# Nanobody replacements against a Toprim domain-containing protein

The target is a Toprim domain-containing protein from Planococcaceae.

Target sequence: MEKVIVVEGISDKTRIAPLIAEPVTILCTNGTVSATRLEEMLLPFEGQDIIILVDADASGDKLRKLIKREFPEARHFHIDRSYKEVATTPLRKLIDVLIAADVRVLNPVAGND

Starting nanobody, numbered sequentially along the chain: EVQLVESGGGLVQTGGSLRLSCTASGSLSSFYAMGWYRQVPGTQYELVAGISRDGYSVYEDSVKGRFTISRDNAKNTLYLQMNSLKPEDTGMYYCAGASSNISDQSWGQGTQVTVSS

Predicted complex (target, then binder):
Amino acid sequence: MEKVIVVEGISDKTRIAPLIAEPVTILCTNGTVSATRLEEMLLPFEGQDIIILVDADASGDKLRKLIKREFPEARHFHIDRSYKEVATTPLRKLIDVLIAADVRVLNPVAGND
Amino acid sequence: EVQLVESGGGLVQTGGSLRLSCTASGSLSSFYAMGWYRQVPGTQYELVAGISRDGYSVYEDSVKGRFTISRDNAKNTLYLQMNSLKPEDTGMYYCAGASSNISDQSWGQGTQVTVSS
């Protein structure tokens, strides 16, 4: 069953997609925070593993509140507020967040952890 | 199963250019993501650049604007064009690819890039 990752915009999608090592659907809210629009976007994916990775700002907080009410099974993950947006978050930090969300990432086995 | 072999490394002066190649033993379409990592011995691996199956690319901040990742599916080859090289770009560069089976992430033996001041 394919995971679904929700980000705010295309720039966020383009930054995380090259890091992901499994099939996922990446949805962009494009600044839309209405409950009706959210339902149209997410209802087709109800029952799948939905991961919320939106910006650490007021818009993202509002979206998270709506999602928690309408789709309580969704899992929420955050970037450090100092980076503001997913699109401007350093790659190493994004990789860490994706790993914490149990998303498989490009990570060669050569490393000794 | 799919093997990756890097080439194109070498010694170059500051400001120079190199083009790294990574040839796969099978189709690149089997990978959801491919990328280049680099390591100076005794340090952690750093993702330099990545490219998704749909062609989206991402770059480490220190190389953005100087490096370009690309691939040629017909030749089963991933490229890293490195321009305006700096001594801090020195390291062993590894090509990596990830398929839907996490245990089948492939990576090569590495190619050395040395940038002299």
């Amino acid at each position: 069953m394919e995971k679904v990752i929700v980000v705010e915009g295309i720039s966020d999608k383009t930054r995380i997609a090259p890091l992901i090592a499994e099939p996922v659907t990446i949805l962009c809210t494009n600044g839309t925070v209405s409950a009706t629009r959210l339902e149209e976007m997410l209802l087709p994916f109800e029952g799948q593993d939905i991961i919320i990775l939106v910006d650490a700002d007021a818009s993202g907080d509002k979206l998270r509140k709506l999602i928690k009410r309408e789709f309580p099974e969704a899992r929420h993950f955050h970037i450090d507020r100092s980076y503001k947006e997913v699109a401007t978050t350093p790659l190493r930090k994004l990789i860490d967040v994706l790993i914490a969300a149990d998303v498989r990432v490009l990570n060669p086995v050569a490393g000794n952890d | 199963e799919v093997q990756l072999v890097e080439s194109g490394g070498g010694l170059v002066q500051t400001g120079g250019s190199l083009r790294l190649s990574c040839t796969a033993s099978g189709s690149l379409s089997s990978f959801y993501a491919m990328g280049w990592y680099r390591q100076v011995p005794g340090t952690q691996y750093e993702l330099v650049a990545g490219i998704s199956r749909d062609g989206y690319s991402v770059y480490e901040d220190s190389v953005k604007g100087r490096f370009t990742i690309s691939r040629d599916n017909a030749k089963n080859t991933l490229y890293l064009q490195m321009n305006s090289l700096k001594p801090e770009d020195t390291g062993m560069y590894y090509c990596a690819g990830a398929s839907s089976n996490i245990s089948d992430q492939s990576w090569g033996q590495g190619t050395q890039v040395t940038v002299s001041s």

All structures and binding outcomes described here come from computation, and none is an experimental measurement.

## 1. G35K/Y56W

With G35K/Y56W, predicted binding is much weaker than for the starting nanobody, which remains the parent sequence. In the parent, G35 in CDR1 only grazes target L106, while Y56 in CDR2 packs against T14 and P18 on a target helix. The candidate has no reliable docking geometry. A charge near hydrophobic L106 or an oversized ring at position 56 could be responsible.

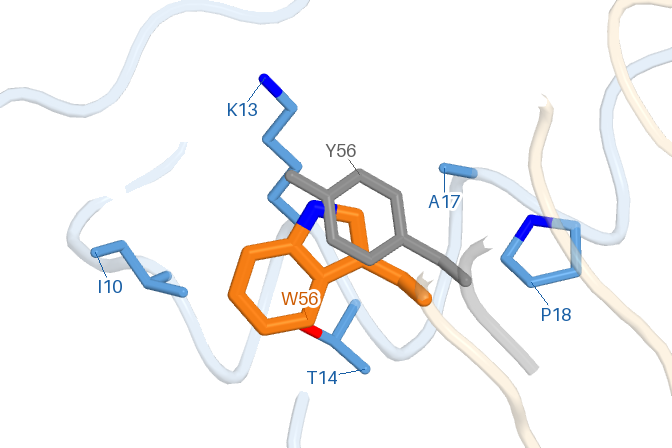
Y56W is shown near target I10, K13, T14, A17 and P18, with the old side chain gray, the new one orange and target residues blue. In every panel, a dashed line is a polar contact in that particular model; the description keeps to bonds found in a majority of the models.

## 2. I51F/V58I

Predicted binding is reduced by the CDR2 pair I51F/V58I, so the parent sequence is kept. Binder position 51 lies at the edge of target P18 with either side chain, and I58 packs against target R15, P18 and L91 just as V58 does. Both replacements add bulk without reaching new partners, but the contacts do not explain the decline.

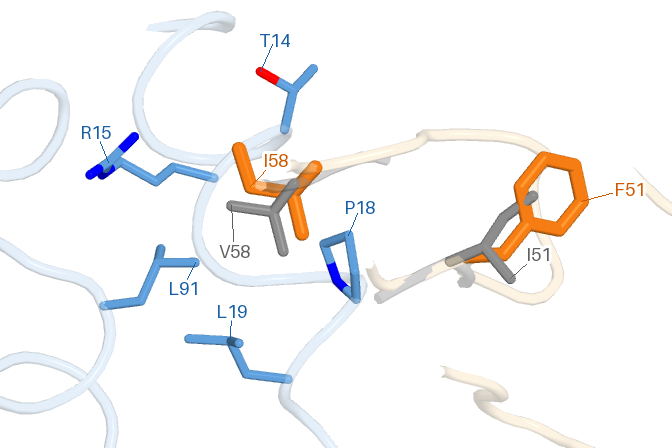
V58I and I51F are shown with target T14, R15, P18, L19 and L91.

## 3. G50E/Y56A/Y59H

The modelled interface deteriorates sharply with G50E/Y56A/Y59H, and the candidate is discarded. It cannot be placed on the target with confidence. Alanine removes the ring that covers target T14 and P18, while glutamate introduces a charge where G50 skirts nonpolar P18. Either change is a plausible liability. Binder Y59 has only marginal contact with target R15 and L91 to lose.

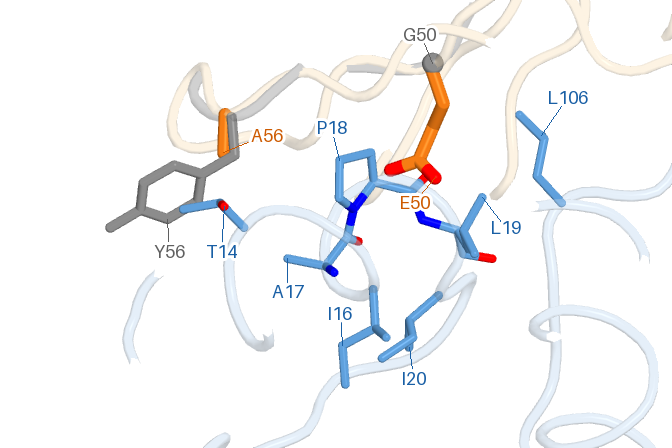
Y56A and G50E, laid onto the parent's pose, are shown near target T14, A17, P18, L19 and L106.

## 4. G50F/V58L/Y59T

G50F/V58L/Y59T gives weaker predicted binding and is not retained. Unlike glycine, binder F50 packs against target P18, L19 and L106. L58 keeps the partners of valine, and T59 has no persistent contact. Added hydrophobic contact is therefore not sufficient here. Both candidates that enlarge V58 fare worse, which may indicate limited room, although neither isolates that replacement.

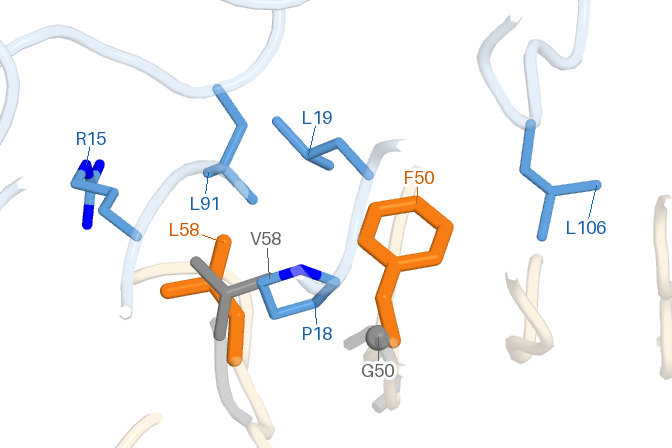
V58L and G50F are shown with target R15, P18, L19, L91 and L106.

## 5. Y56G/S57Y/S100R

For Y56G/S57Y/S100R, predicted binding is greatly reduced, and the parent sequence stands. Glycine at position 56 gives up the packing on target T14 and P18, and binder S52 loses its contact with target A17. Y57 only brushes the helix, as serine does, and R100 in CDR3 scarcely reaches target P23. A tyrosine at the neighboring position apparently cannot substitute for Y56.

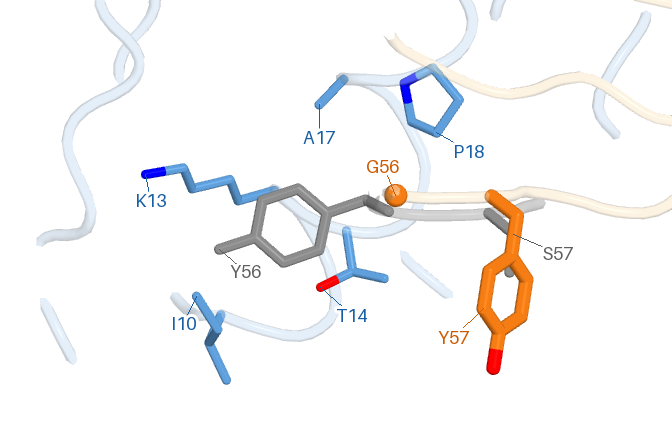
Y56G and S57Y are shown with target I10, K13, T14, A17 and P18.

## 6. G35Q/S57K

Predicted binding is stronger with G35Q/S57K, which becomes the parent sequence. Binder Q35 hydrogen bonds to the backbone of target P18 and packs against L106, where glycine makes little contact. K57 remains peripheral. Elsewhere, binder A33 gains packing on target P18, and Y56 extends to target I10 and K13. Binder Y37 loses its packing on target L106, and Q105 its bond to the target V105 backbone.

Glutamine is the likelier contributor, since its neutral amide can satisfy a backbone group while its carbon chain lies against leucine.

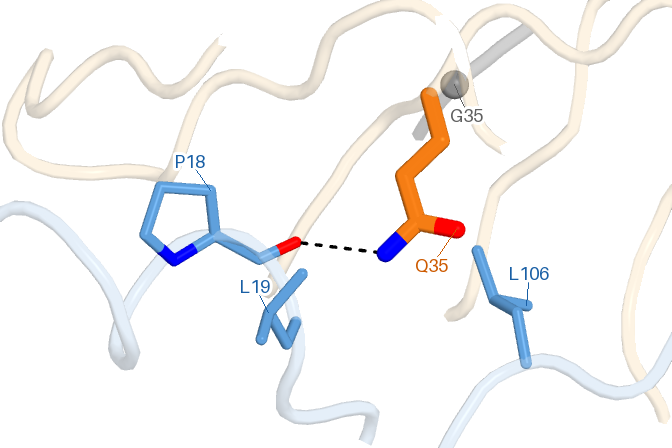
G35Q is shown with target P18, L19 and L106.

## 7. Y32R/A96H

Y32R/A96H makes predicted binding far weaker and is dropped. No dependable pose emerges. In the parent sequence, the Y32 ring in CDR1 rests on E22 and P23 in a target loop, and A96 in CDR3 lightly touches target L106. Arginine might be expected to pair with E22, but it lacks a ring to lay against proline. Histidine may also crowd the space beside L106.

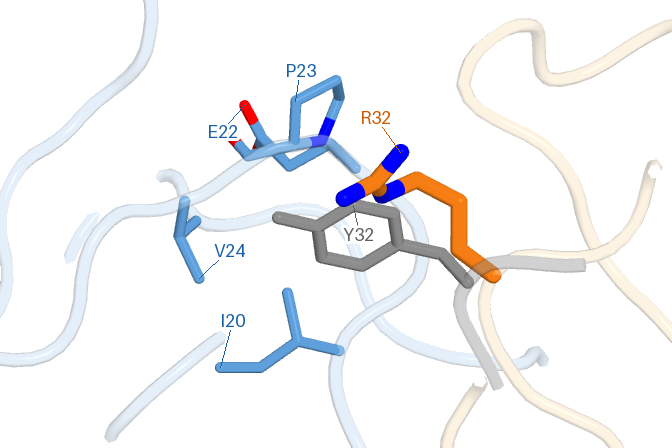
Y32R is shown near target I20, E22, P23 and V24.

## 8. A33V/D104G

The modelled interface improves with A33V/D104G, and both replacements enter the parent sequence. Binder A33 packs only on target P18, whereas V33 also reaches I20, A21 and L106. A small branched side chain appears to fill this nonpolar recess between the helix and the loops. In CDR3, D104 has only a slight contact with target R104, and G104 has no stable one. The contacts point to valine, though glycine could contribute through loop conformation.

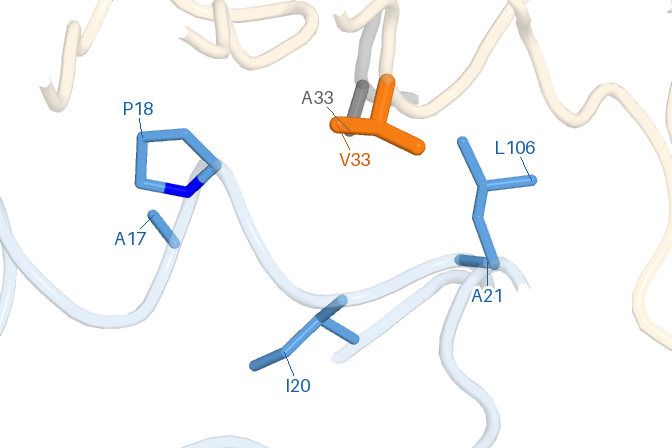
A33V is shown with target A17, P18, I20, A21 and L106.

## 9. Y56F/A98S

Predicted binding is essentially unchanged by Y56F/A98S, and the parent sequence is retained. Binder F56 covers the same target residues as tyrosine (I10, K13, T14, A17 and P18), suggesting that the ring matters more than the hydroxyl. S98 in CDR3 keeps alanine's packing on target A21 and adds a hydrogen bond to its backbone, but no longer packs on target L106.

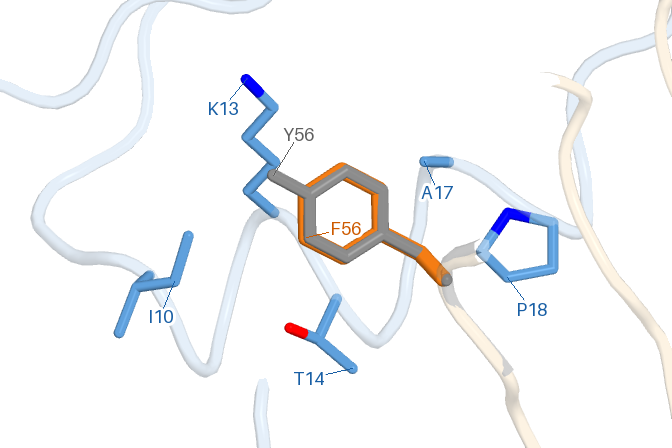
Y56F is shown with target I10, K13, T14, A17 and P18.

## 10. L28I/A98S

L28I/A98S leaves predicted binding about the same and is not adopted. Position 28 in CDR1 makes no lasting target contact as either leucine or isoleucine. Binder S98 again exchanges packing on target L106 for a hydrogen bond to the A21 backbone. The similar outcome of both A98S candidates suggests that this exchange is roughly even.

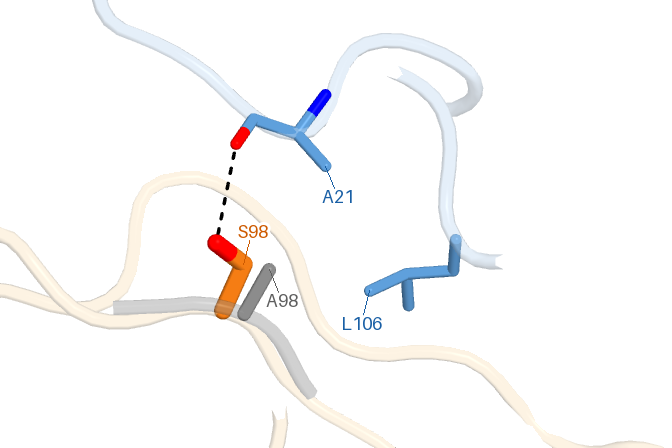
A98S is shown with target A21 and L106.

## 11. S52G/Y56G/I102L

With S52G/Y56G/I102L, the modelled interface deteriorates, so the parent sequence carries on. Binder S52 packs on target A17 and Y56 spans the helix face, but the glycines only graze target P18. Position 102 in CDR3 stays out of steady contact. The losses extend to CDR1, where Y32 releases target A21 and V33 releases I20. Packing by CDR2 may thus help to seat the adjacent loop.

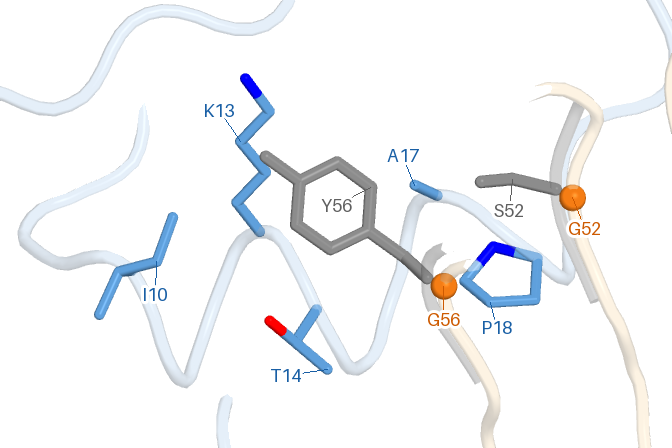
Y56G and S52G are shown with target I10, K13, T14, A17 and P18.

## 12. N101S/Q105D

The CDR3 pair N101S/Q105D produces no appreciable change in predicted binding and is not carried forward. Binder D105 forms a salt bridge with target R104 and still packs on L106, but lacks glutamine's hydrogen bond to the target N107 backbone. Binder V33 also loses packing on target I20 and L106, while position 101 remains marginal. These losses plausibly offset the new charge pair.

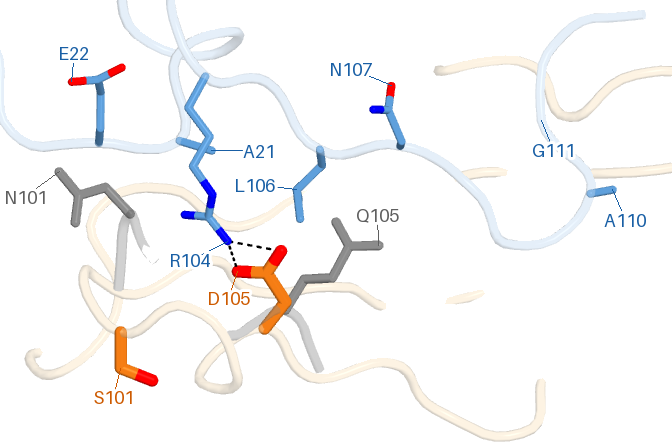
Q105D and N101S are shown with target residues including R104, L106 and N107.

## 13. Y32H/Q35L

Predicted binding is much weaker for Y32H/Q35L, leaving the parent sequence in place. Binder H32 retains target A21 and E22 and bonds to the E22 backbone, but loses P23. L35 still packs on target L106, yet its side chain cannot hydrogen bond to the P18 backbone. The binder's V33 also loses target I20, and its Q105 loses the bond to target N107.

New contacts with target L106, a backbone bond from binder Y37 and packing from A96, do not compensate. The result is consistent with a need for Y32, Q35 or both.

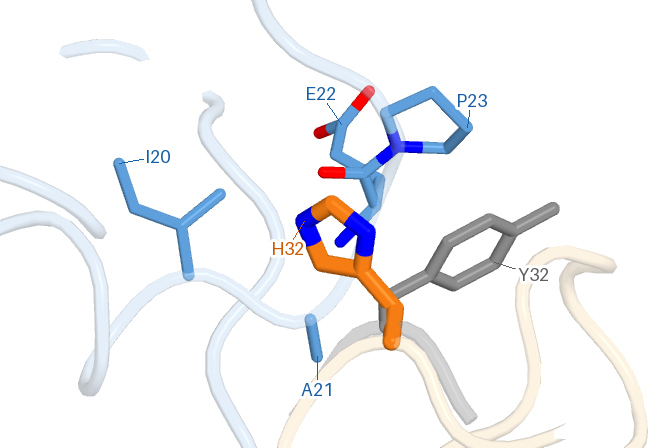
Y32H is shown with target I20, A21, E22 and P23.

## 14. Y59A/I102T/S103T

Predicted binding is improved by Y59A/I102T/S103T, which becomes the parent sequence. Binder Y59 skims target R15 and L91, and A59 skims only L91. Position 102 has no sustained contact before or after, and T103 comes just within reach of target R104. These peripheral contacts do not account for the gain, and no single replacement can be credited.

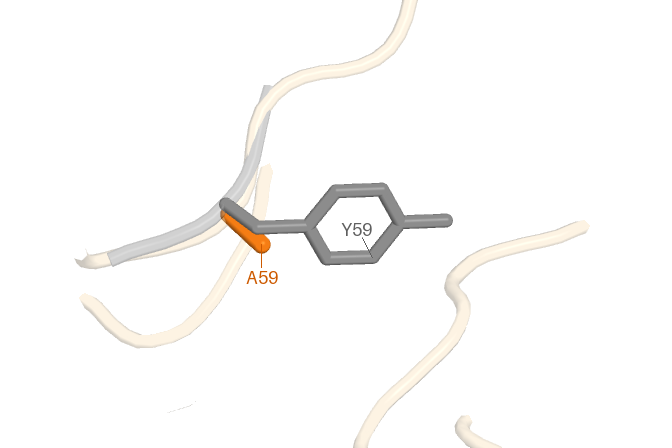
Y59A is shown with no target residue close enough to be drawn.

## 15. S52V/Y56I

S52V/Y56I weakens predicted binding and is set aside. Binder V52 adds target P18 to serine's contact with A17, but I56 keeps only T14 and P18, losing I10, K13 and A17. Binder Y32 gains a bond to the target E22 backbone and framework Y45 gains packing on target A110, while V33 loses target I20 and L106. Isoleucine is hydrophobic, but probably too compact to cover the helix as a flat ring does.

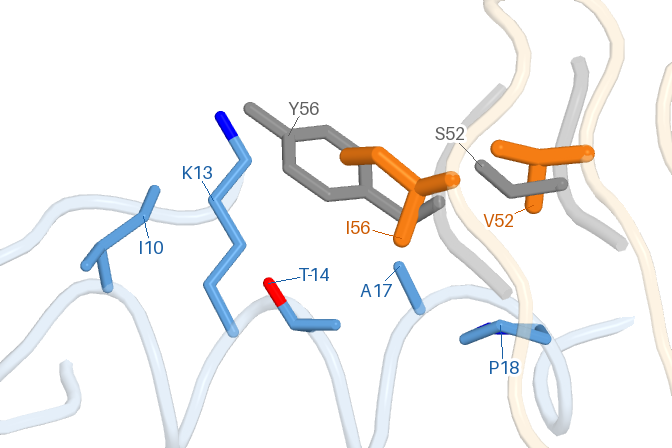
Y56I and S52V are shown with target I10, K13, T14, A17 and P18.

## 16. V33L/Y56E/G97N

The modelled interface deteriorates severely with V33L/Y56E/G97N, and the parent sequence is kept. The nanobody shifts on the target. Binder E56 leaves the helix face for target P90, and L33 retains only target P18. N97 in CDR3 loses glycine's faint contact with target L106, and Y32 releases target A21. A charged replacement for the ring and a larger residue in the valine recess could each drive the displacement.

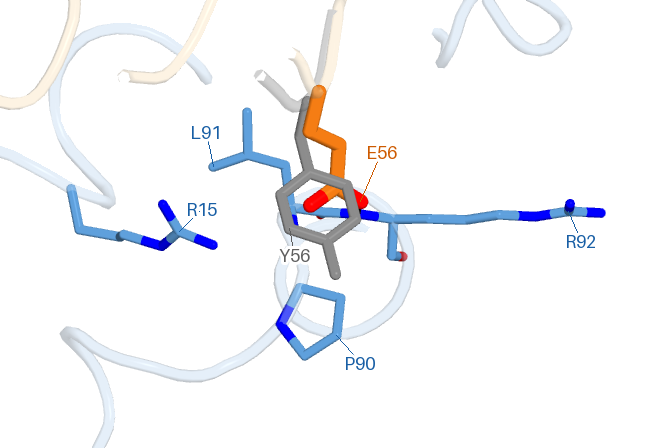
Y56E, with the old binder laid onto the new pose, is shown near target R15, P90, L91 and R92.

## Final design and target preferences

The best design is candidate 14, which carries A33V/G35Q/S57K/Y59A/D104G/I102T/S103T. Its predicted binding is far stronger than that of the starting nanobody, and its interface is modelled with confidence.

Final sequence: EVQLVESGGGLVQTGGSLRLSCTASGSLSSFYVMQWYRQVPGTQYELVAGISRDGYKVAEDSVKGRFTISRDNAKNTLYLQMNSLKPEDTGMYYCAGASSNTTGQSWGQGTQVTVSS

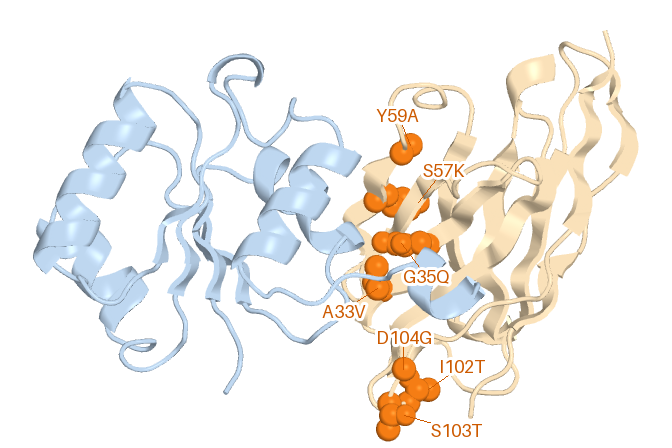
The final complex is shown with the target pale blue, the binder pale orange and side chains that differ from the start as orange spheres.

The predictions favor a binder that covers the target helix around P18 and the adjoining loops at A21 and L106. In CDR1, this means tyrosine at position 32 against target A21, E22 and P23, valine at 33 in the nonpolar recess, and glutamine at 35 to bond with the P18 backbone. In CDR2, position 56 suits tyrosine or phenylalanine across the helix face, with S52 on target A17 and compact V58 against target R15, P18 and L91.

In CDR3, position 98 tolerates alanine or serine beside target A21. Binder Q105 bonds to the target N107 backbone, and in the final model the G104 backbone bonds to target R104. The unaltered framework adds Y37, Y45 and W107 around target P108 and a salt bridge from D61 to target R15, although binder K64 places a like charge nearby.

The predictions disfavor small, aliphatic or acidic residues at binder position 56, and possibly tryptophan. They also argue against replacing Y32 or Q35, enlarging V33 or V58, and adding charge at 35 or 50. Because every candidate combines replacements, these preferences are inferences, best supported at position 56. An extra hydrogen bond or salt bridge brings no predicted gain in the candidates that give up existing packing while forming it, unless, as with Q35, new packing comes with it.